Reading a minibinder's interface on an XRE family transcriptional regulator, change by change

The target was an XRE family transcriptional regulator, or perhaps one domain of it; proteins of this family typically bind DNA through a helix-turn-helix. Its sequence was this: MVKSPEHPTSFAHRLRWARERAGLTQLELGVRAGLEPKVAAPRINQYENGVHEPRVETAQALADALGIPPAFLYTTDEELAGLLLVWADLESDERRKLLKSAEAQLKSQKAKKRASRSTKSSAKKAAKKSA

The site combined helix residues R19, Q26, L27, E28, A41, P42, N45, Q46 and N49 with loop residues T25, P37, K38 and V39. It offered positive charge at R19 and K38, a small nonpolar patch at A41 and P42, and polar side chains around them.

The binder was a 94-residue minibinder, and it started out as follows: SLIEDLKEDLKSLKKAFLKGGGDSEEYRKLIKKVEKSYSDTLKSMSAEELFNIVKSIAKEFGIKFSKDEIKDMADLLKDNPGDAFQALIVLIAQ

Modelled complex:
């Protein structure tokens, strides 16, 4: 694993990664995103080298051409990036089930934290009483 | 000469591209061979040398580039020769 949490992935790196994952050349990506063929490949090369970041409309077109959520290109959170890729490939029903499951997990986590704080409070109260 | 050899290889790539398209086995094999033949040399070249190569290719094949477009293609030629060759062939074949 080349990446670590201390090296947040730039827009440029995520774009190159997603393009290579999709098996597209810089020309193919640029043309699919609506760039003119004459400038498409050099323009994608500039984005992937961090010369400049595209305007939001172009970034959305790139994400659409790659079949990924635009948010993938912007997130510095590797776990969220992974989740976004999964989300992109899920059908509507499966997305709904995933969201429902995630909401249930969050509810369970909150109840667990509340119960843990209550247990610690009771233990502290009991310890104080015996002292 | 490097430039004249490259121009002859681009002519061969153009012929393969027009015959079977960019997905044909003949074109894919040839572009990979051409990339391998030139990649190390191109990556070692100066920005001025690469600019002049792209300018010469554009004149040979009738591609109308602005000065900035020549520079951007020259940067691509250095950074990713295979993608540069593919982009040039698509323009040459038009």
């Amino acid at each position: 694993m080349v990446k670590s949490p201390e090296h947040p992935t730039s827009f440029a790196h995520r774009l190159r990664w997603a393009r290579e994952r999709a098996g597209l050349t810089q020309l193919e990506l640029g043309v699919r995103a609506g760039l003119e063929p004459k400038v498409a490949a050099p323009r994608i090369n500039q984005y992937e080298n961090g010369v400049h970041e595209p305007r939001v409309e172009t970034a959305q077109a790139l994400a659409d051409a790659l079949g990924i959520p635009p948010a993938f290109l912007y997130t510095t959170d590797e776990e969220l990036a992974g989740l976004l890729l999964v989300w992109a490939d899920l059908e509507s029903d499966e997305r709904r089930k995933l969201l429902k499951s995630a909401e249930a997990q969050l509810k369970s986590q909150k109840a667990k934290k509340r119960a843990s704080r209550s247990t610690k409070s009771s233990a502290k109260k009991a310890a104080k009483k015996s002292a | 000469s490097l430039i004249e050899d490259l121009k002859e290889d681009l002519k061969s790539l153009k012929k393969a591209f027009l015959k079977g398209g960019g997905d044909s086995e003949e074109y894919r094999k040839l572009i990979k061979k051409v990339e391998k033949s030139y990649s190390d040399t191109l990556k070692s070249m100066s920005a001025e040398e690469l600019f002049n190569i792209v300018k010469s290719i554009a004149k040979e094949f009738g591609i109308k580039f602005s000065k900035d477009e020549i520079k951007d293609m020259a940067d691509l030629l250095k950074d990713n020769p295979g993608d540069a060759f593919q982009a040039l062939i698509v323009l040459i074949a038009q």

Most of its contacts came from helices 4 and 5. In helix 4, E69 formed a salt bridge with target K38, M73 and L76 covered P42, and D72 and D79 hydrogen-bonded to Q46 and to N45 and N49. In helix 5, D83 paired with R19. In the loop before helix 4, F65 lay against K38. Structures and outcomes alike were computed, with no laboratory measurement behind any of them.

The first round made two helix 4 changes together, E69F + D79Q. E69 had touched K38 and V39 and paired its charge with K38, while D79 had hydrogen-bonded to N45 and N49. The pair was predicted to weaken binding severely, so the starting design remained the current lead. The model gave no trustworthy placement for the variant. Losing the negative charge opposite K38 may have contributed, but the two changes could not be separated.

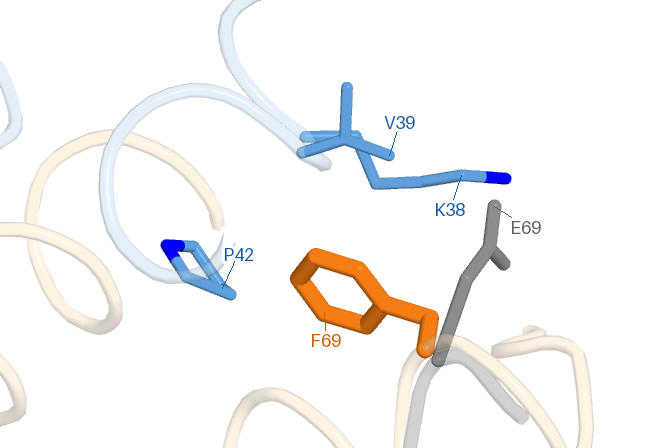
E69F laid onto the earlier design's pose, near target K38, V39 and P42, with the old side chain gray, the new one orange and the target's residues blue. The close-ups each come from a single predicted structure, whose polar contacts are dashed; some don't hold up in repeat predictions, and the text doesn't count them.

The next round changed one acid to another in helix 5, D83E. D83 had made a salt bridge with R19, touched T25 and Q26, and used its side chain to hydrogen-bond to the backbone of Q26. The longer acid was predicted to strengthen binding, and D83E became the current lead. E83 kept every one of those contacts, so the contact list does not explain the gain.

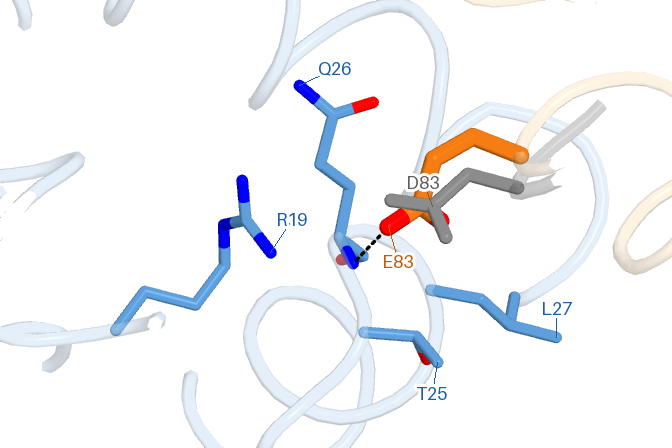
D83E in helix 5, beside target R19, T25, Q26 and L27.

Then came D68E + Q94M, one change in helix 4 and one at the end of the chain. Neither old residue had a steady contact with the target. Together they were predicted to strengthen binding, and both were carried forward. M94 now rested on P37, L91 reached P37 too, and D72 touched P42. E68 still made no steady contact. Added nonpolar contact at P37 is a plausible reason, though the pair was never split.

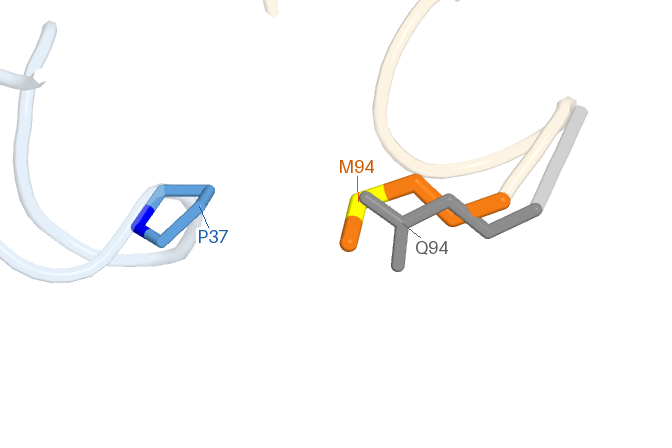
Q94M at the end of the binder chain, beside target P37.

The following round joined F65D with L76I. F65 had covered K38, and L76 had sat against A41, P42 and N45. Binding was predicted to weaken greatly, and the current lead stayed in place. No reliable pose came back. Aspartate gives up phenylalanine's large nonpolar surface, which may have hurt, but either change could have been responsible.

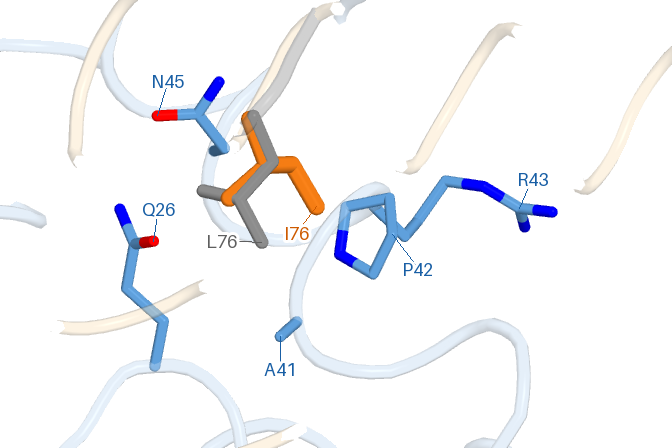
L76I laid onto the earlier design's pose, near target Q26, A41, P42, R43 and N45.

L76 was then changed alone, as L76A, removing most of the side chain that met A41, P42 and N45. This was predicted to weaken binding, and leucine was retained. A76 touched only N45, and D72 lost its contact with P42. The likely reason is size: alanine is too small to cover the same patch.

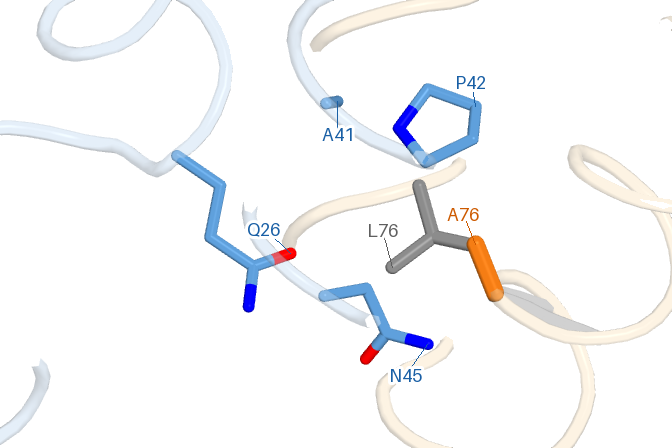
L76A in helix 4, near target Q26, A41, P42 and N45.

Helix 5 was next, with Q86I + L91Q. Q86 had only grazed T25 and L27, while L91 had rested on P37 and K38. The pair was predicted to leave binding about where it was, and it was not carried forward. I86 still made only light contact, Q91 kept K38 but lost P37, and D72 lost P42. Any effects may have been small or may have offset each other.

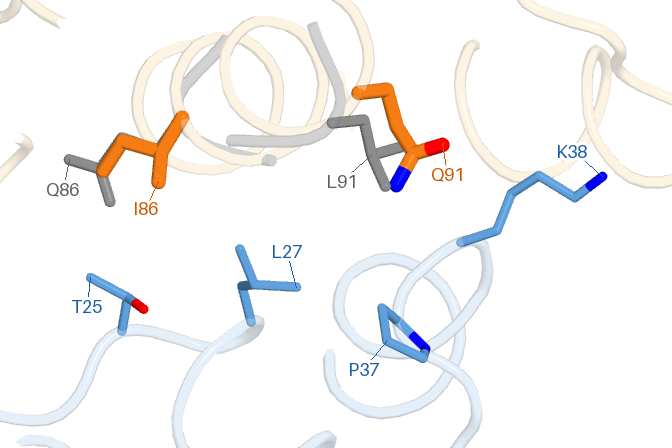
Q86I and L91Q in helix 5, near target T25, L27, P37 and K38.

The round after that took the charge off position 83 with E83N. E83 had held R19 in a salt bridge, touched T25 and Q26, and bonded to the Q26 backbone. Predicted binding hardly moved, and the current lead kept its glutamate. N83 touched and hydrogen-bonded to Q26 but lost R19. Q86 gained a hydrogen bond to T25, while D72 and L91 lost their proline contacts. Asparagine's polar group may have made up for part of the missing charge.

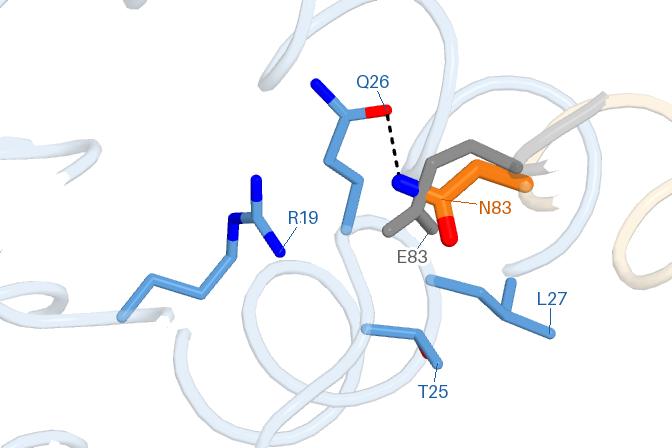
E83N in helix 5, near target R19, T25, Q26 and L27.

F65L + A87E followed. F65 had covered K38, and the small A87 had lightly touched L27 and A41. The combination was predicted to weaken binding by a wide margin, leaving the current lead as it was. The variant had no dependable pose. Putting a charge beside nonpolar L27 and A41 is a likely problem, but the smaller side chain at 65 may also have mattered.

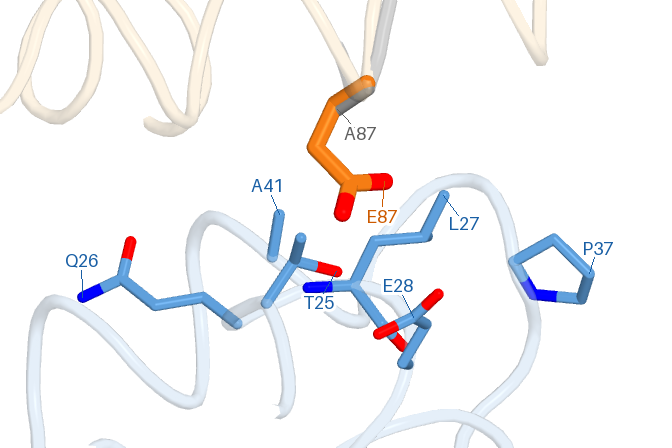
A87E laid onto the earlier design's pose, near target T25, Q26, L27, E28, P37 and A41.

D72L came next, in helix 4. D72 had touched P42 and hydrogen-bonded to Q46. With leucine there, binding was predicted to weaken, so the aspartate stayed. L72 lay against both P42 and Q46, but its side chain cannot hydrogen-bond, which probably left Q46 less well satisfied. L91 also lost P37.

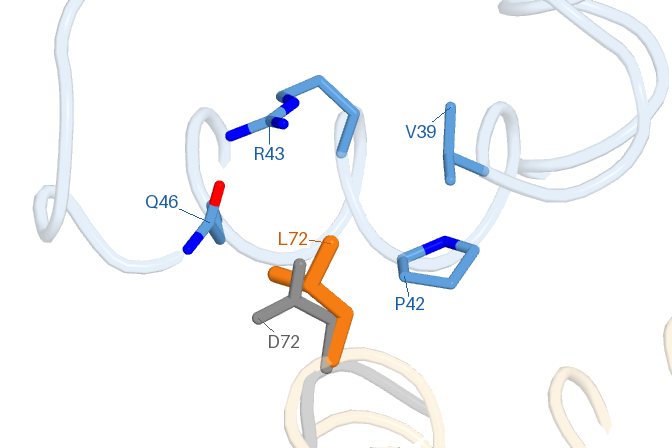
D72L in helix 4, near target V39, P42, R43 and Q46.

Another round paired L76Y with E83N. L76 had covered A41, P42 and N45; E83 had paired with R19 and contacted T25 and Q26. The double change was predicted to weaken binding, and it was dropped. Y76 kept the old contacts and added a hydrogen bond to Q26, while N83 only grazed Q26 and D72 lost P42. Since E83N alone had been nearly neutral, the tyrosine, perhaps through its bulk, is the likelier source of the loss.

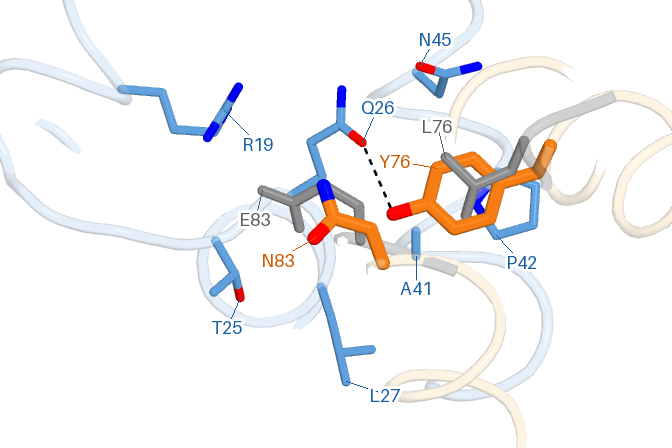
L76Y and E83N, near target R19, T25, Q26, L27, A41, P42 and N45.

L76T was then tried with Q86L, against the same L76 contacts and the same light touch of Q86 on T25 and L27. This too was predicted to weaken binding, and the current lead held. L86 settled firmly on T25 and L27, but T76 reached only N45, and D72 lost P42. The smaller, more polar threonine probably cost more than L86 gained, in keeping with L76A.

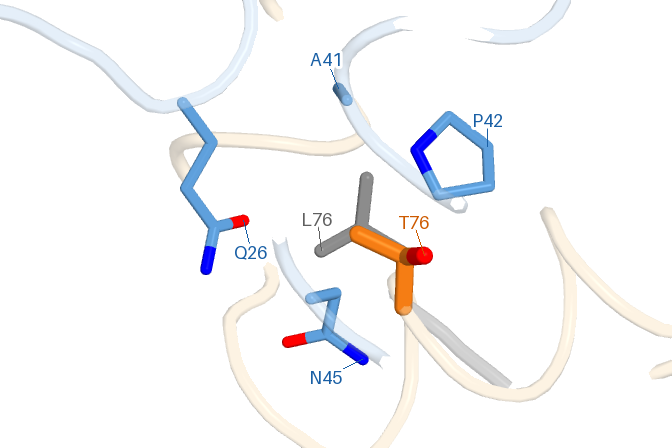
L76T in helix 4, near target Q26, A41, P42 and N45.

E83D restored the original acid, now within the current lead. E83 had held R19, T25 and Q26. The shorter side chain was predicted to weaken binding, so glutamate remained. D83 kept its bond to the Q26 backbone but lost R19 and T25. N80 and Q86 gained hydrogen bonds to Q26 and T25, and Q86 also touched L27, while D72 and L91 lost their proline contacts. Reduced reach is the simplest explanation.

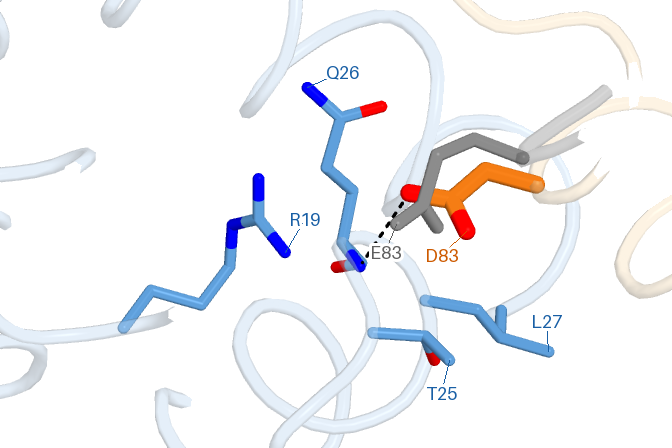
E83D in helix 5, near target R19, T25, Q26 and L27.

Position 83 was changed again in E83K + M94I, which replaced the partner of R19 and the methionine resting on P37. The result was predicted to weaken binding drastically, and neither change was kept. No pose could be trusted. Lysine would put a positive charge near the positive R19, a likely source of repulsion, though M94I was not tested apart from it.

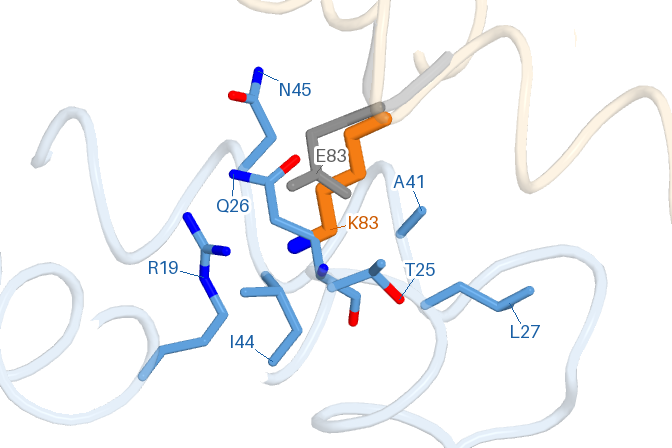
E83K laid onto the earlier design's pose, near target R19, T25, Q26, L27, A41, I44 and N45.

Two neighbors in helix 5 changed next, Q86M + A87T. Q86 had barely met T25 and L27, and A87 had barely met L27 and A41. Together they were predicted to strengthen binding, and the pair became the current lead. M86 now rested on T25, and T87 lightly touched L27, P37, K38 and A41. N80 bonded to Q26, and E83 bonded to the L27 backbone but no longer paired with R19. E69 lost V39, D72 lost P42, and binder D23 came close to E28, which has the same charge. Fuller nonpolar contact from methionine may have helped, but the credit belongs to the pair.

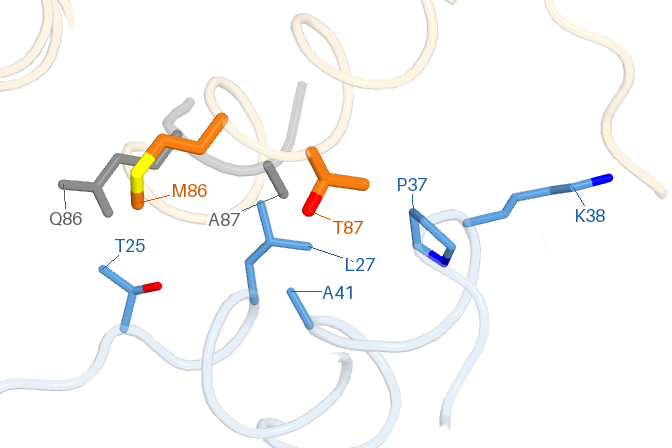
Q86M and A87T in helix 5, near target T25, L27, P37, K38 and A41.

E83S tested the new arrangement, in which E83 touched T25 and Q26 and bonded to the backbones of Q26 and L27. Serine was predicted to weaken binding, and E83 was kept. S83 held only a hydrogen bond to Q26, probably because it is too short to reach the rest.

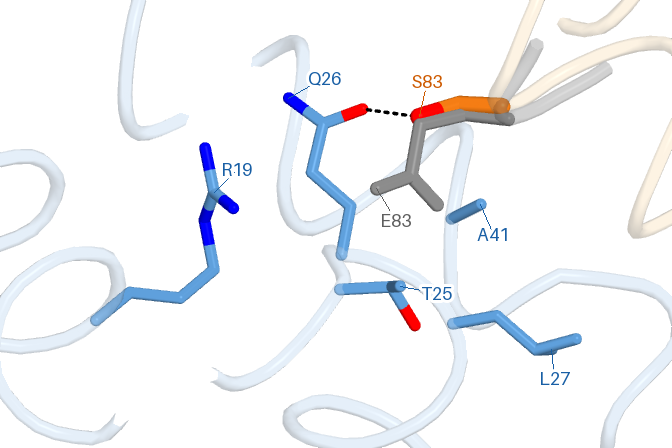
E83S in helix 5, near target R19, T25, Q26, L27 and A41.

R28M + L76F changed helix 2 and helix 4 at once. R28 had formed a salt bridge with the target's E28, and L76 had covered A41, P42 and N45. Binding was predicted to weaken sharply, and the current lead stood. M28 had no steady contact. F76 kept all three of its neighbors, E83 regained R19, T87 and V90 gained contacts with A41 and L27, and E83 lost the L27 backbone. The lost charge pair at E28 is a reasonable suspect, but the two changes were not separated.

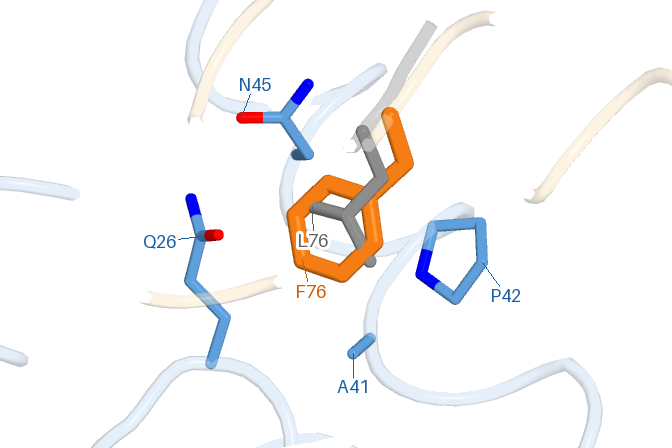
L76F in helix 4, near target Q26, A41, P42 and N45.

The best design overall was therefore the one that gained M86 and T87. It carried D68E, D83E, Q86M, A87T and Q94M, and its binding was predicted to be far stronger than the starting design's. Its sequence was this: SLIEDLKEDLKSLKKAFLKGGGDSEEYRKLIKKVEKSYSDTLKSMSAEELFNIVKSIAKEFGIKFSKEEIKDMADLLKDNPGEAFMTLIVLIAM

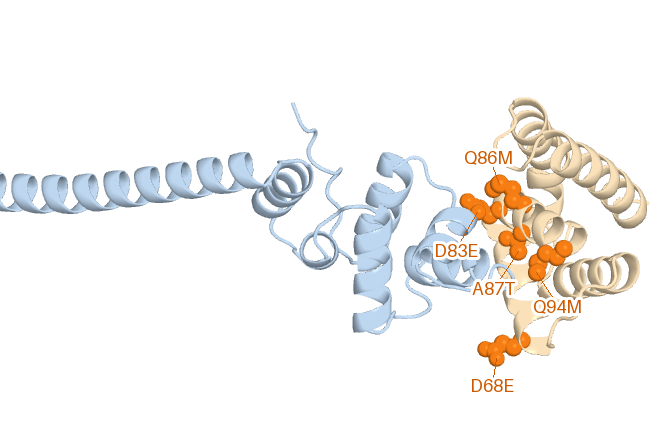
The whole final complex, target pale blue and binder pale orange, with the side chains that differ from the start as orange spheres.

What does this target want from a binder? At position 76, facing A41, P42 and N45, the predictions favor leucine. Alanine alone was worse, and isoleucine, tyrosine, threonine and phenylalanine all came in losing pairs. Keeping the contacts was not enough, as tyrosine and phenylalanine showed. At 83, near T25 and Q26, they favor glutamate: aspartate and serine were worse, asparagine was about equal, and lysine sat in a badly losing pair. The salt bridge to R19 seems optional, since the best design lacks it. At 72, a polar side chain able to bond to Q46 looks better than leucine.

Other lessons are less certain. The predictions favor keeping E69 opposite K38, F65 over K38, D79 near N45 and N49, and R28 opposite E28, but each was changed only alongside something else. Methionine at 86 and 94, resting on T25 and P37, also arrived in pairs, and leucine or isoleucine at 86 brought no gain in the pairs tried. The things to avoid are positive charge near R19, shortened side chains at 76 or 83, and, more tentatively, a charge at 87 beside L27 and A41.